Nanobody variants against a RapA2 cadherin-like protein

The target is a RapA2 cadherin-like domain-containing protein from Pseudomonadota: MTVTITGTNDVPVIGGVASGAVTEDASAPNLSTGGALTIADVDAGQSSFAAQASTGGSNGYGSFTLAADGSWSYTADNSQAAIQQLATGQTISDSFTAVSSDGTASQVVTVTITQVKRSVTASRQCRPTERPARW

The starting binder is a nanobody, numbered sequentially along its chain: ELQLVESGGGLVQAGGSLTVSCAASGDTENIGRMGWSRQAPGKERELVAEILKSGSTLYADTVKGRFTISRDNAKNTLYLQMNSLKPEDTAMYYCAAVVARPGIPPEEHWGQGTQVTVSG

Co-folded model of the target and the binder:
């Protein structure tokens, strides 16, 4: 009996941290997280990603970066109505696809945004387009 | 460039139903999430419903159970079915979409709106 475990022939194998979560409701204007992917190529010696300097997330809440070494980050503007109107415990997500530099392997990276809010003063968190410094 | 055109608004009696539609044209390949927002006279625009690329939906508490968002990807058309309408649902209803593509930040696109008026 032959058991063949076939990976993607001639393609790198991607591992590492392919998910992130943001559960903070701090006053920062941006929500951010990050992680690192790994990559190994059994046949070609190639072990890098195609860098992405800024890629809009699949749902458009924020943007990802990916460095050739697999380091990735995510940033979303915390002032968005879609984020601010989430109920406590409600979750949305964004994702992008990391691709090996030779284009043959890919990994979806997903970030989950969960709004965990207590009763806080709205003035601290509500900042429209203009700074309310005038108050 | 992505364009969004709403239609289907009108006058309806309280307790009635109405469907509004949003036709997307132009650069539709890179649409991420789509949604509906509304603005009543003298009030801030508020999010009503979203539909994500996965088909997952989110609703504002004020419309949950009464409104249904759906998307026909073959026709590039977004729908909002509104049931059990109340006078407080009276507003201009705006379609929105976010374009998400490599190398640029997400871009918001908005339609011109369609008026929904609930009397009684």
């Amino acid at each position: 009996m032959t058991v063949t475990i076939t990976g993607t022939n001639d393609v790198p194998v991607i591992g590492g941290v392919a998910s992130g979560a943001v559960t903070e409701d701090a006053s920062a204007p941006n929500l951010s997280t990050g992680g690192a992917l790994t990559i190994a190529d059994v046949d070609a010696g190639q072990s890098s990603f195609a860098a992405q300097a800024s890629t809009g997330g699949s749902n458009g809440y924020g943007s990802f970066t990916l460095a050739a070494d697999g380091s990735w980050s995510y940033t979303a503007d915390n002032s968005q109505a879609a984020i601010q109107q989430l109920a406590t415990g409600q979750t949305i997500s964004d994702s992008f696809t990391a691709v090996s530099s030779d284009g043959t392997a890919s990994q979806v990276v997903t970030v989950t945004i969960t709004q965990v809010k207590r009763s806080v003063t709205a003035s601290r968190q509500c900042r429209p387009t203009e700074r309310p410094a005038r108050w | 460039e992505l364009q969004l055109v709403e239609s289907g608004g009108g006058l309806v009696q309280a307790g009635g139903s109405l469907t509004v539609s949003c036709a997307a044209s132009g650069d539709t390949e890179n649409i991420g999430r789509m949604g509906w927002s509304r603005q009543a006279p003298g009030k801030e625009r508020e999010l009503v419903a979203e539909i994500l690329k996965s088909g997952s939906t989110l609703y504002a508490d004020t419309v949950k159970g009464r409104f249904t968002i759906s998307r026909d990807n073959a026709k590039n058309t977004l729908y909002l079915q509104m049931n059990s309408l109340k006078p407080e649902d009276t507003a201009m209803y705006y379609c929105a979409a976010v374009v998400a593509r490599p190398g640029i930040p997400p871009e918001e696109h908005w339609g011109q709106g369609t008026q929904v008026t609930v009397s009684g």

Every structure and every effect on binding here is a computed prediction, and none has been measured.

1. We begin with R33→M in CDR1 and R101→E in CDR3. The binder's R33 lies against target N59 and Y61 and hydrogen-bonds to Q80 and the backbone of N59 and G60. Its R101 only grazes target T55 and G56. What does this pair do to affinity? Prediction: it lowers it sharply. No reliable bound arrangement emerges. Methionine cannot supply arginine's hydrogen bonds, which is a plausible cause, though the charge reversal at 101 may also matter.

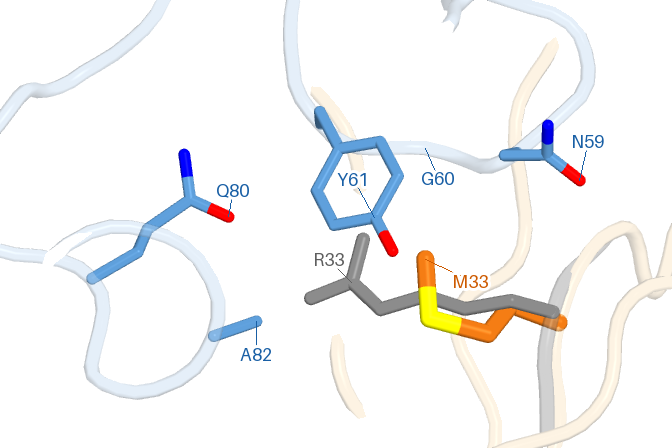
R33→M overlaid on the earlier pose near target N59, G60, Y61 and Q80, with the old side chain gray, the new one orange and target residues blue. Only one of the repeated predictions is pictured each time, with dashes for its possible hydrogen bonds; the text goes by what most predictions agree on, which may be fewer bonds.

2. Again from the starting design, take L52→Y in CDR2 with R101→S. The leucine rests on target N59, and the arginine brushes target T55 and G56. Would you expect this variant to keep, gain or lose binding? Prediction: likely to lose a great deal. The binder cannot be placed with confidence. Perhaps a tyrosine ring is too bulky beside target N59, but both variants so far also remove the binder's R101, so the cause stays open.

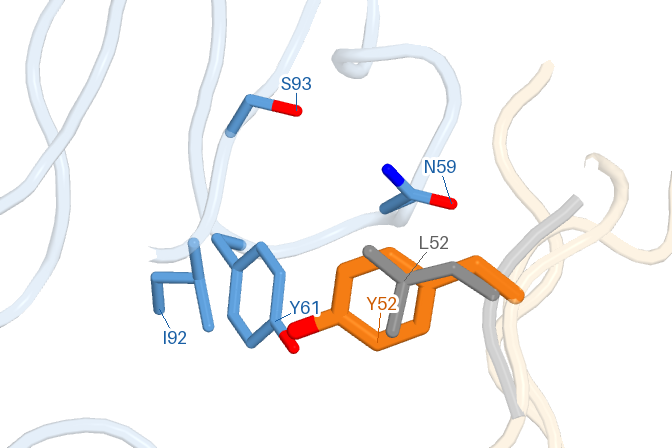
L52→Y overlaid on the earlier pose, beside target N59, Y61 and I92.

3. Consider G103→N in CDR3, where the glycine makes a main-chain hydrogen bond with the backbone of target S54. Tell me, does adding a side chain affect binding? Prediction: it seems to, and binding improves. N103 sits against target Q52 and hydrogen-bonds to the backbone of target A53, while its own backbone bonds to target T55. The binder's A100 also gains contact with target S58. A small amide probably suits the polar groups exposed along this loop. The variant becomes the running best.

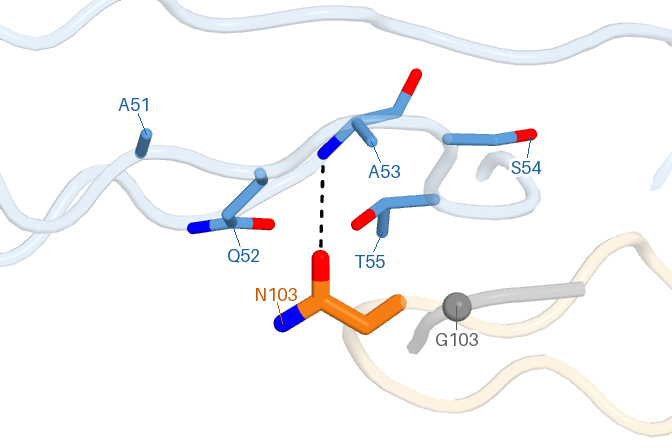
G103→N beside the target stretch from A51 to T55.

4. With N103 in place, we try A97→Y and V98→A in CDR3. A97 has no lasting contact with the target, while V98 leans on target G60. What happens to affinity? Prediction: it rises. A98 now packs against target W135, which Y97 touches lightly, and the binder's P106 trades target G60 for S63. The smaller residue at 98 may leave room for the tryptophan, although this step cannot separate the two changes. Both are carried forward.

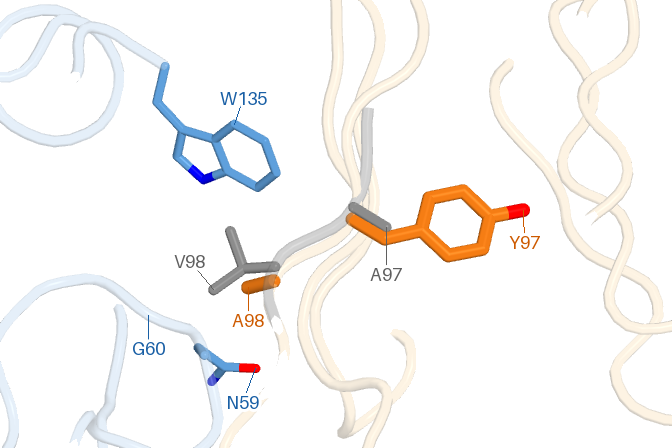
A97→Y and V98→A with target N59, G60 and W135.

5. Next come V99→T and P102→I, also in CDR3. The valine has no steady partner, and the proline just reaches target Q52 and T55. Can you tell me whether binding should hold, grow or fade? Prediction: likely to grow. I102 settles against target Q52, and T99 skims target G57 and G60. The binder's R33 gains hydrogen bonds to target N59, G60 and Q80, while its L52 leaves target I92. Replacing proline may let the loop seat better, but the threonine could contribute too. Both changes join the running best.

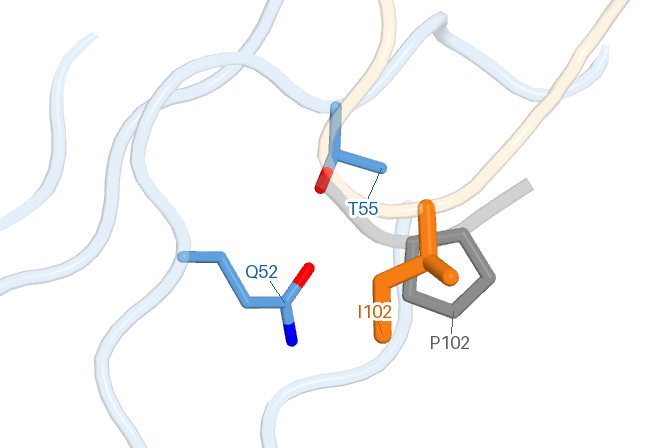
P102→I next to target Q52 and T55.

6. Now pair G35→I in CDR1 with Y97→L. Both existing residues make only glancing contact with target W135. Does exchanging them affect binding? Prediction: it appears to, and binding weakens. Neither new side chain keeps a steady hold on the target. The binder's R33 loses its contacts with target W135, and its framework L47 swaps a backbone hydrogen bond to target Q85 for packing. The binder's E50 adds packing on target Y61. One or both old residues may help indirectly, by shaping the space around the tryptophan. We keep G35 and Y97.

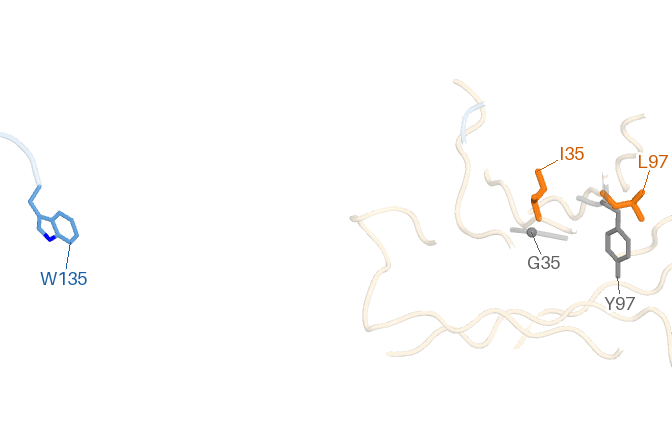
G35→I and Y97→L with target W135.

7. The binder's A98 nestles against target G60 and W135. What does A98→E do to affinity? Prediction: it lowers it severely. No convincing complex forms in the model, so there are no new contacts to read. This change stands alone, and the likely explanation is that a longer, charged side chain fits poorly between a glycine and an aromatic ring, where it would have to shed water. The running best keeps alanine.

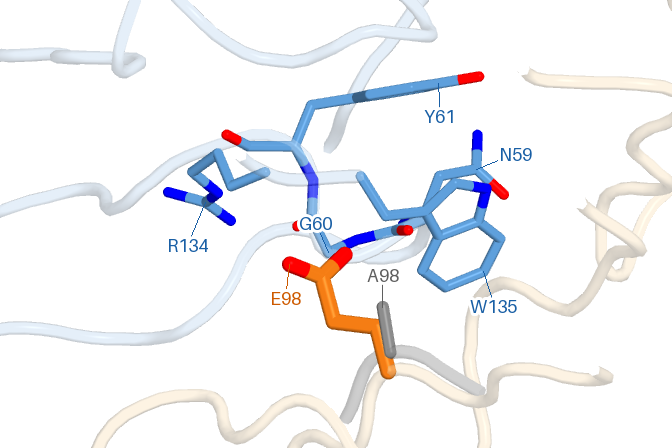
A98→E overlaid on the earlier pose, among target G60, Y61, R134 and W135.

8. Take R33→E together with A100→T. By now R33 engages target N59, G60, Y61, Q80 and W135, and A100 rests on target S58. Should we expect binding to be kept, gained or lost? Prediction: likely lost, by a wide margin. The variant finds no dependable position on the target. Glutamate cannot donate hydrogen bonds to backbone carbonyls as arginine does, which could explain the result, though the branched threonine may add crowding. Neither change is kept.

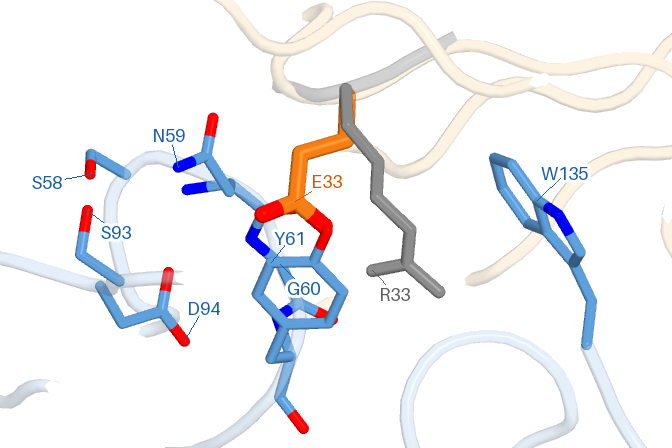
R33→E overlaid on the earlier pose, near target N59, G60, Y61 and W135.

9. In CDR1, G32 lies just within reach of target S58 and N59. Tell me, does G32→T alter binding? Prediction: it seems to, and binding weakens greatly. T32 does press on both target residues, and the binder's A100 picks up target G56. But the binder's R33 and K53 lose their main-chain hydrogen bonds to target N59, and its A98 slips off target G60. The added side chain probably wedges the loops apart, so that new packing costs existing bonds. Glycine stays.

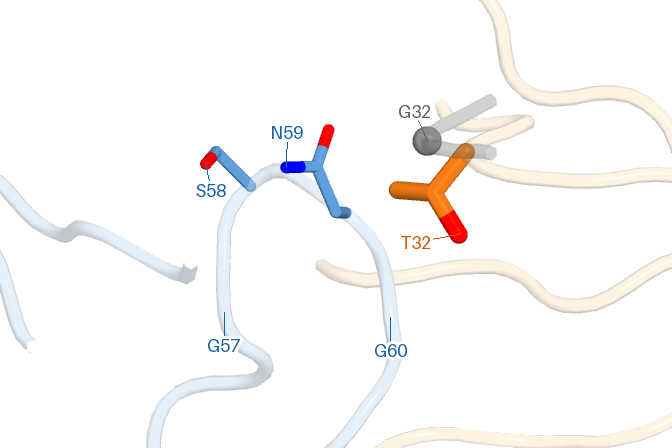
G32→T beside target G57, S58, N59 and G60.

10. Here R33→M is combined with I102→L. The arginine bonds to target Q80 and the backbone of target N59, G60 and W135, and the isoleucine lies on target Q52. What do these changes do to affinity? Prediction: they reduce it steeply. The modelled placement is too uncertain to interpret. Position 33 has not been changed alone, yet each variant lacking this arginine fares very poorly, which suggests that its hydrogen bonds matter. The running best is unchanged.

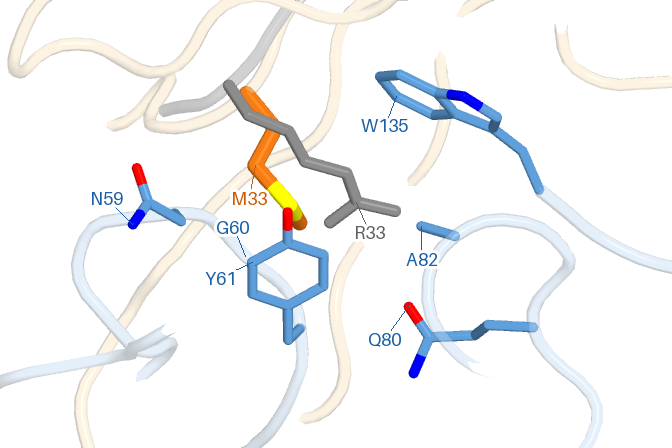
R33→M overlaid on the earlier pose, with target N59, G60, Y61, Q80 and W135.

11. Y97→A and I102→P restore two starting residues. Y97 brushes target W135, and I102 packs against target Q52. Would you say this variant keeps, gains or loses binding? Prediction: likely to lose binding. A97 still grazes the tryptophan, but P102 only skims target Q52 and T55. Main-chain hydrogen bonds from the binder's R33 to target N59 and from its L47 to target Q85 disappear, despite some new packing elsewhere. At least one of Y97 and I102 seems to help seat the binder, and both remain.

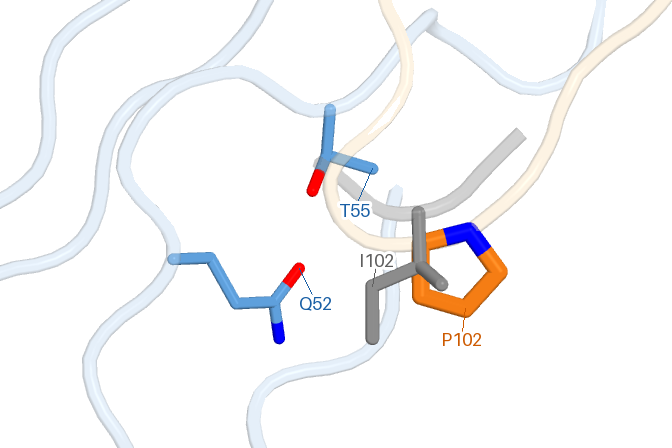
I102→P with target Q52 and T55.

12. Turn to CDR2 for K53→S and L58→R. The backbone of K53 hydrogen-bonds to target N59, and L58 leans against target Q90. Does this pair make a difference to binding? Prediction: apparently so, and binding is far weaker. No trustworthy docking results. Arginine may be too long and polar for the leucine's place, or serine may support the loop less well than lysine, but the contacts cannot settle it. Both changes are dropped.

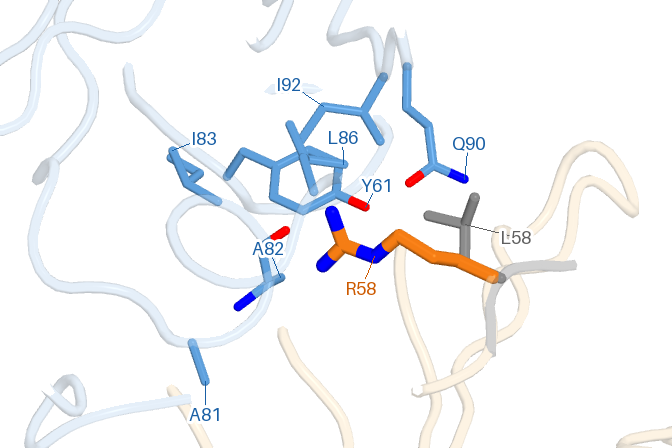
L58→R overlaid on the earlier pose, near target A82, L86, Q90 and I92.

13. At the same positions, facing target N59 and Q90 respectively, we try K53→Y and L58→F. What do two aromatic rings do to affinity? Prediction: they lower it drastically. Again the bound arrangement is unresolved. Phenylalanine keeps position 58 hydrophobic, so that property is not enough to sustain this pair. Either ring might be a poor fit, and the running best retains K53 and L58.

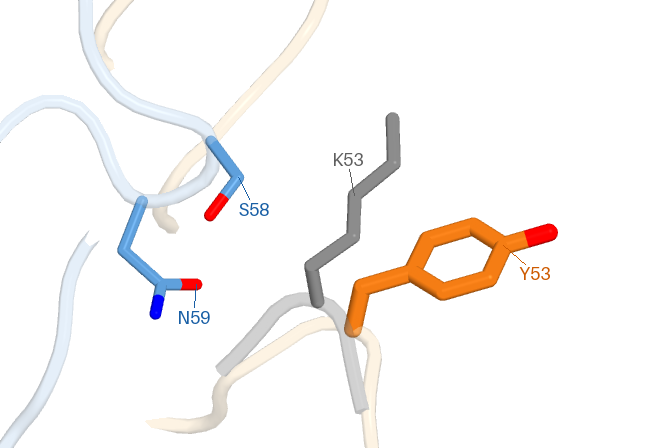
K53→Y overlaid on the earlier pose, beside target S58 and N59.

14. Now consider G32→R with I102→P. The glycine lightly meets target S58 and N59, and the isoleucine rests on target Q52. Do you expect binding to hold, strengthen or weaken? Prediction: likely to weaken a great deal. R32 packs against target S58 and N59, while P102 scarcely reaches target S54 and T55. The binder's R33 loses its packing and main-chain bond with target N59, and its L52 leaves target Y61. The resemblance to step 9 suggests crowding at 32, though the proline may share the blame. Neither is carried forward.

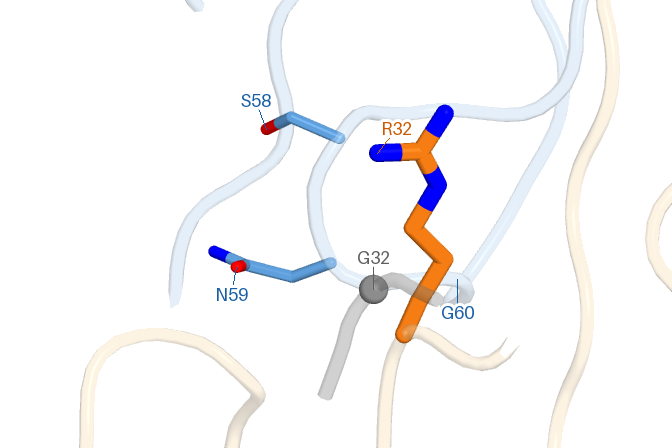
G32→R with target S58, N59 and G60.

15. The binder's K53 bonds to target N59 through its backbone. Tell me, does K53→R on its own affect binding? Prediction: it doesn't appear to. R53 preserves that hydrogen bond and adds packing against target S58, with no clear benefit. One long, positive side chain can presumably stand in for another when the main chain makes the bond. The running best stays as it is, with lysine.

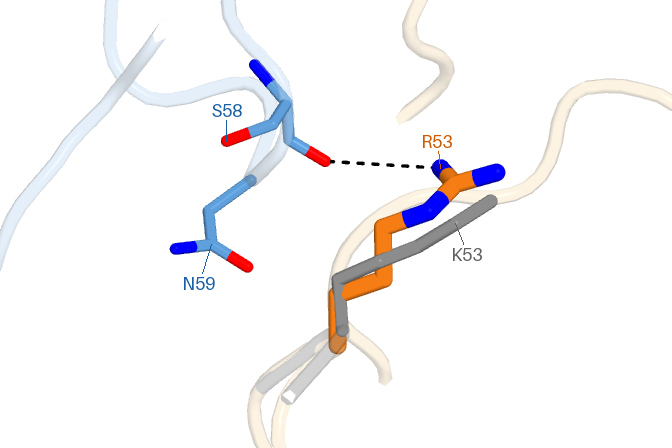
K53→R next to target S58 and N59.

16. Take L52→V and I104→L. L52 lies against target N59 and Y61, while I104 in CDR3 pairs its backbone with that of target S54 and G56. What do these changes do to affinity? Prediction: they lower it sharply. Both new residues keep those contacts, and the binder's L58 gains target A82. Yet its R33 and K53 lose main-chain bonds to target N59, as does its L47 to target Q85. Small differences in shape may shift the whole binder, though the local contacts do not reveal which change is responsible.

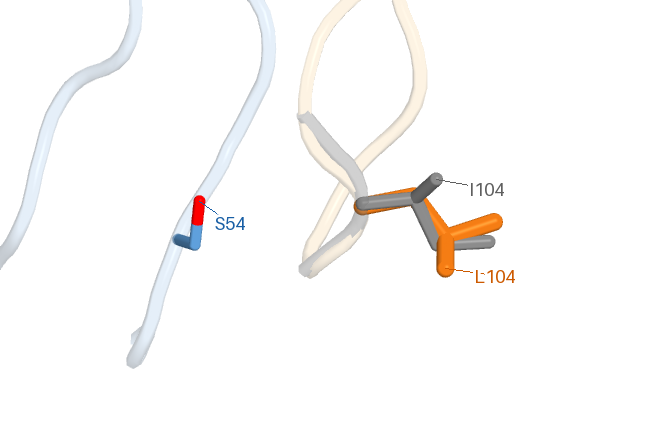
I104→L beside target S54.

The best design overall is the one from step 5, carrying A97→Y, V98→A, V99→T, P102→I and G103→N. It is predicted to bind far better than the start, with a confidently modelled interface.

Its sequence is: ELQLVESGGGLVQAGGSLTVSCAASGDTENIGRMGWSRQAPGKERELVAEILKSGSTLYADTVKGRFTISRDNAKNTLYLQMNSLKPEDTAMYYCAYATARINIPPEEHWGQGTQVTVSG

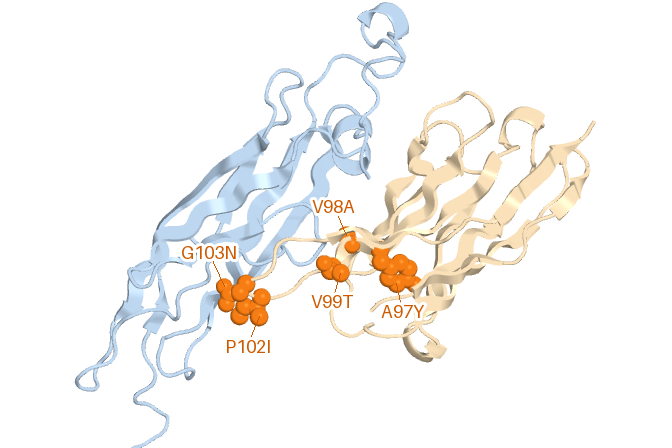
The whole final complex, with the target pale blue, the binder pale orange and the side chains that differ from the start as orange spheres.

So what does this target want from a binder? The predictions favor hydrogen bonds to the backbone of its loop from Q52 to G62. On the binder, that means arginine at 33, reaching target N59 and G60 as well as Q80 and W135, and asparagine at 103, bonding to target A53. The main chain of the binder's R101 and I104 pairs with the same loop, and its E50 bonds to target Y61.

Around those bonds, the predictions favor closely fitted nonpolar side chains. In the best design, a small alanine at 98 joins the binder's L47, A96 and W110 around target W135, with its E108 forming a salt bridge to target R134. Leucines at 52 and 58, Y97, T99 and isoleucines at 102 and 104 are worth keeping, although the evidence for each comes from paired changes. Position 53 accepts lysine or arginine.

The predictions argue against replacing R33, adding bulk at G32 or putting glutamate at 98, and against extra packing that comes at the expense of main-chain hydrogen bonds to target N59.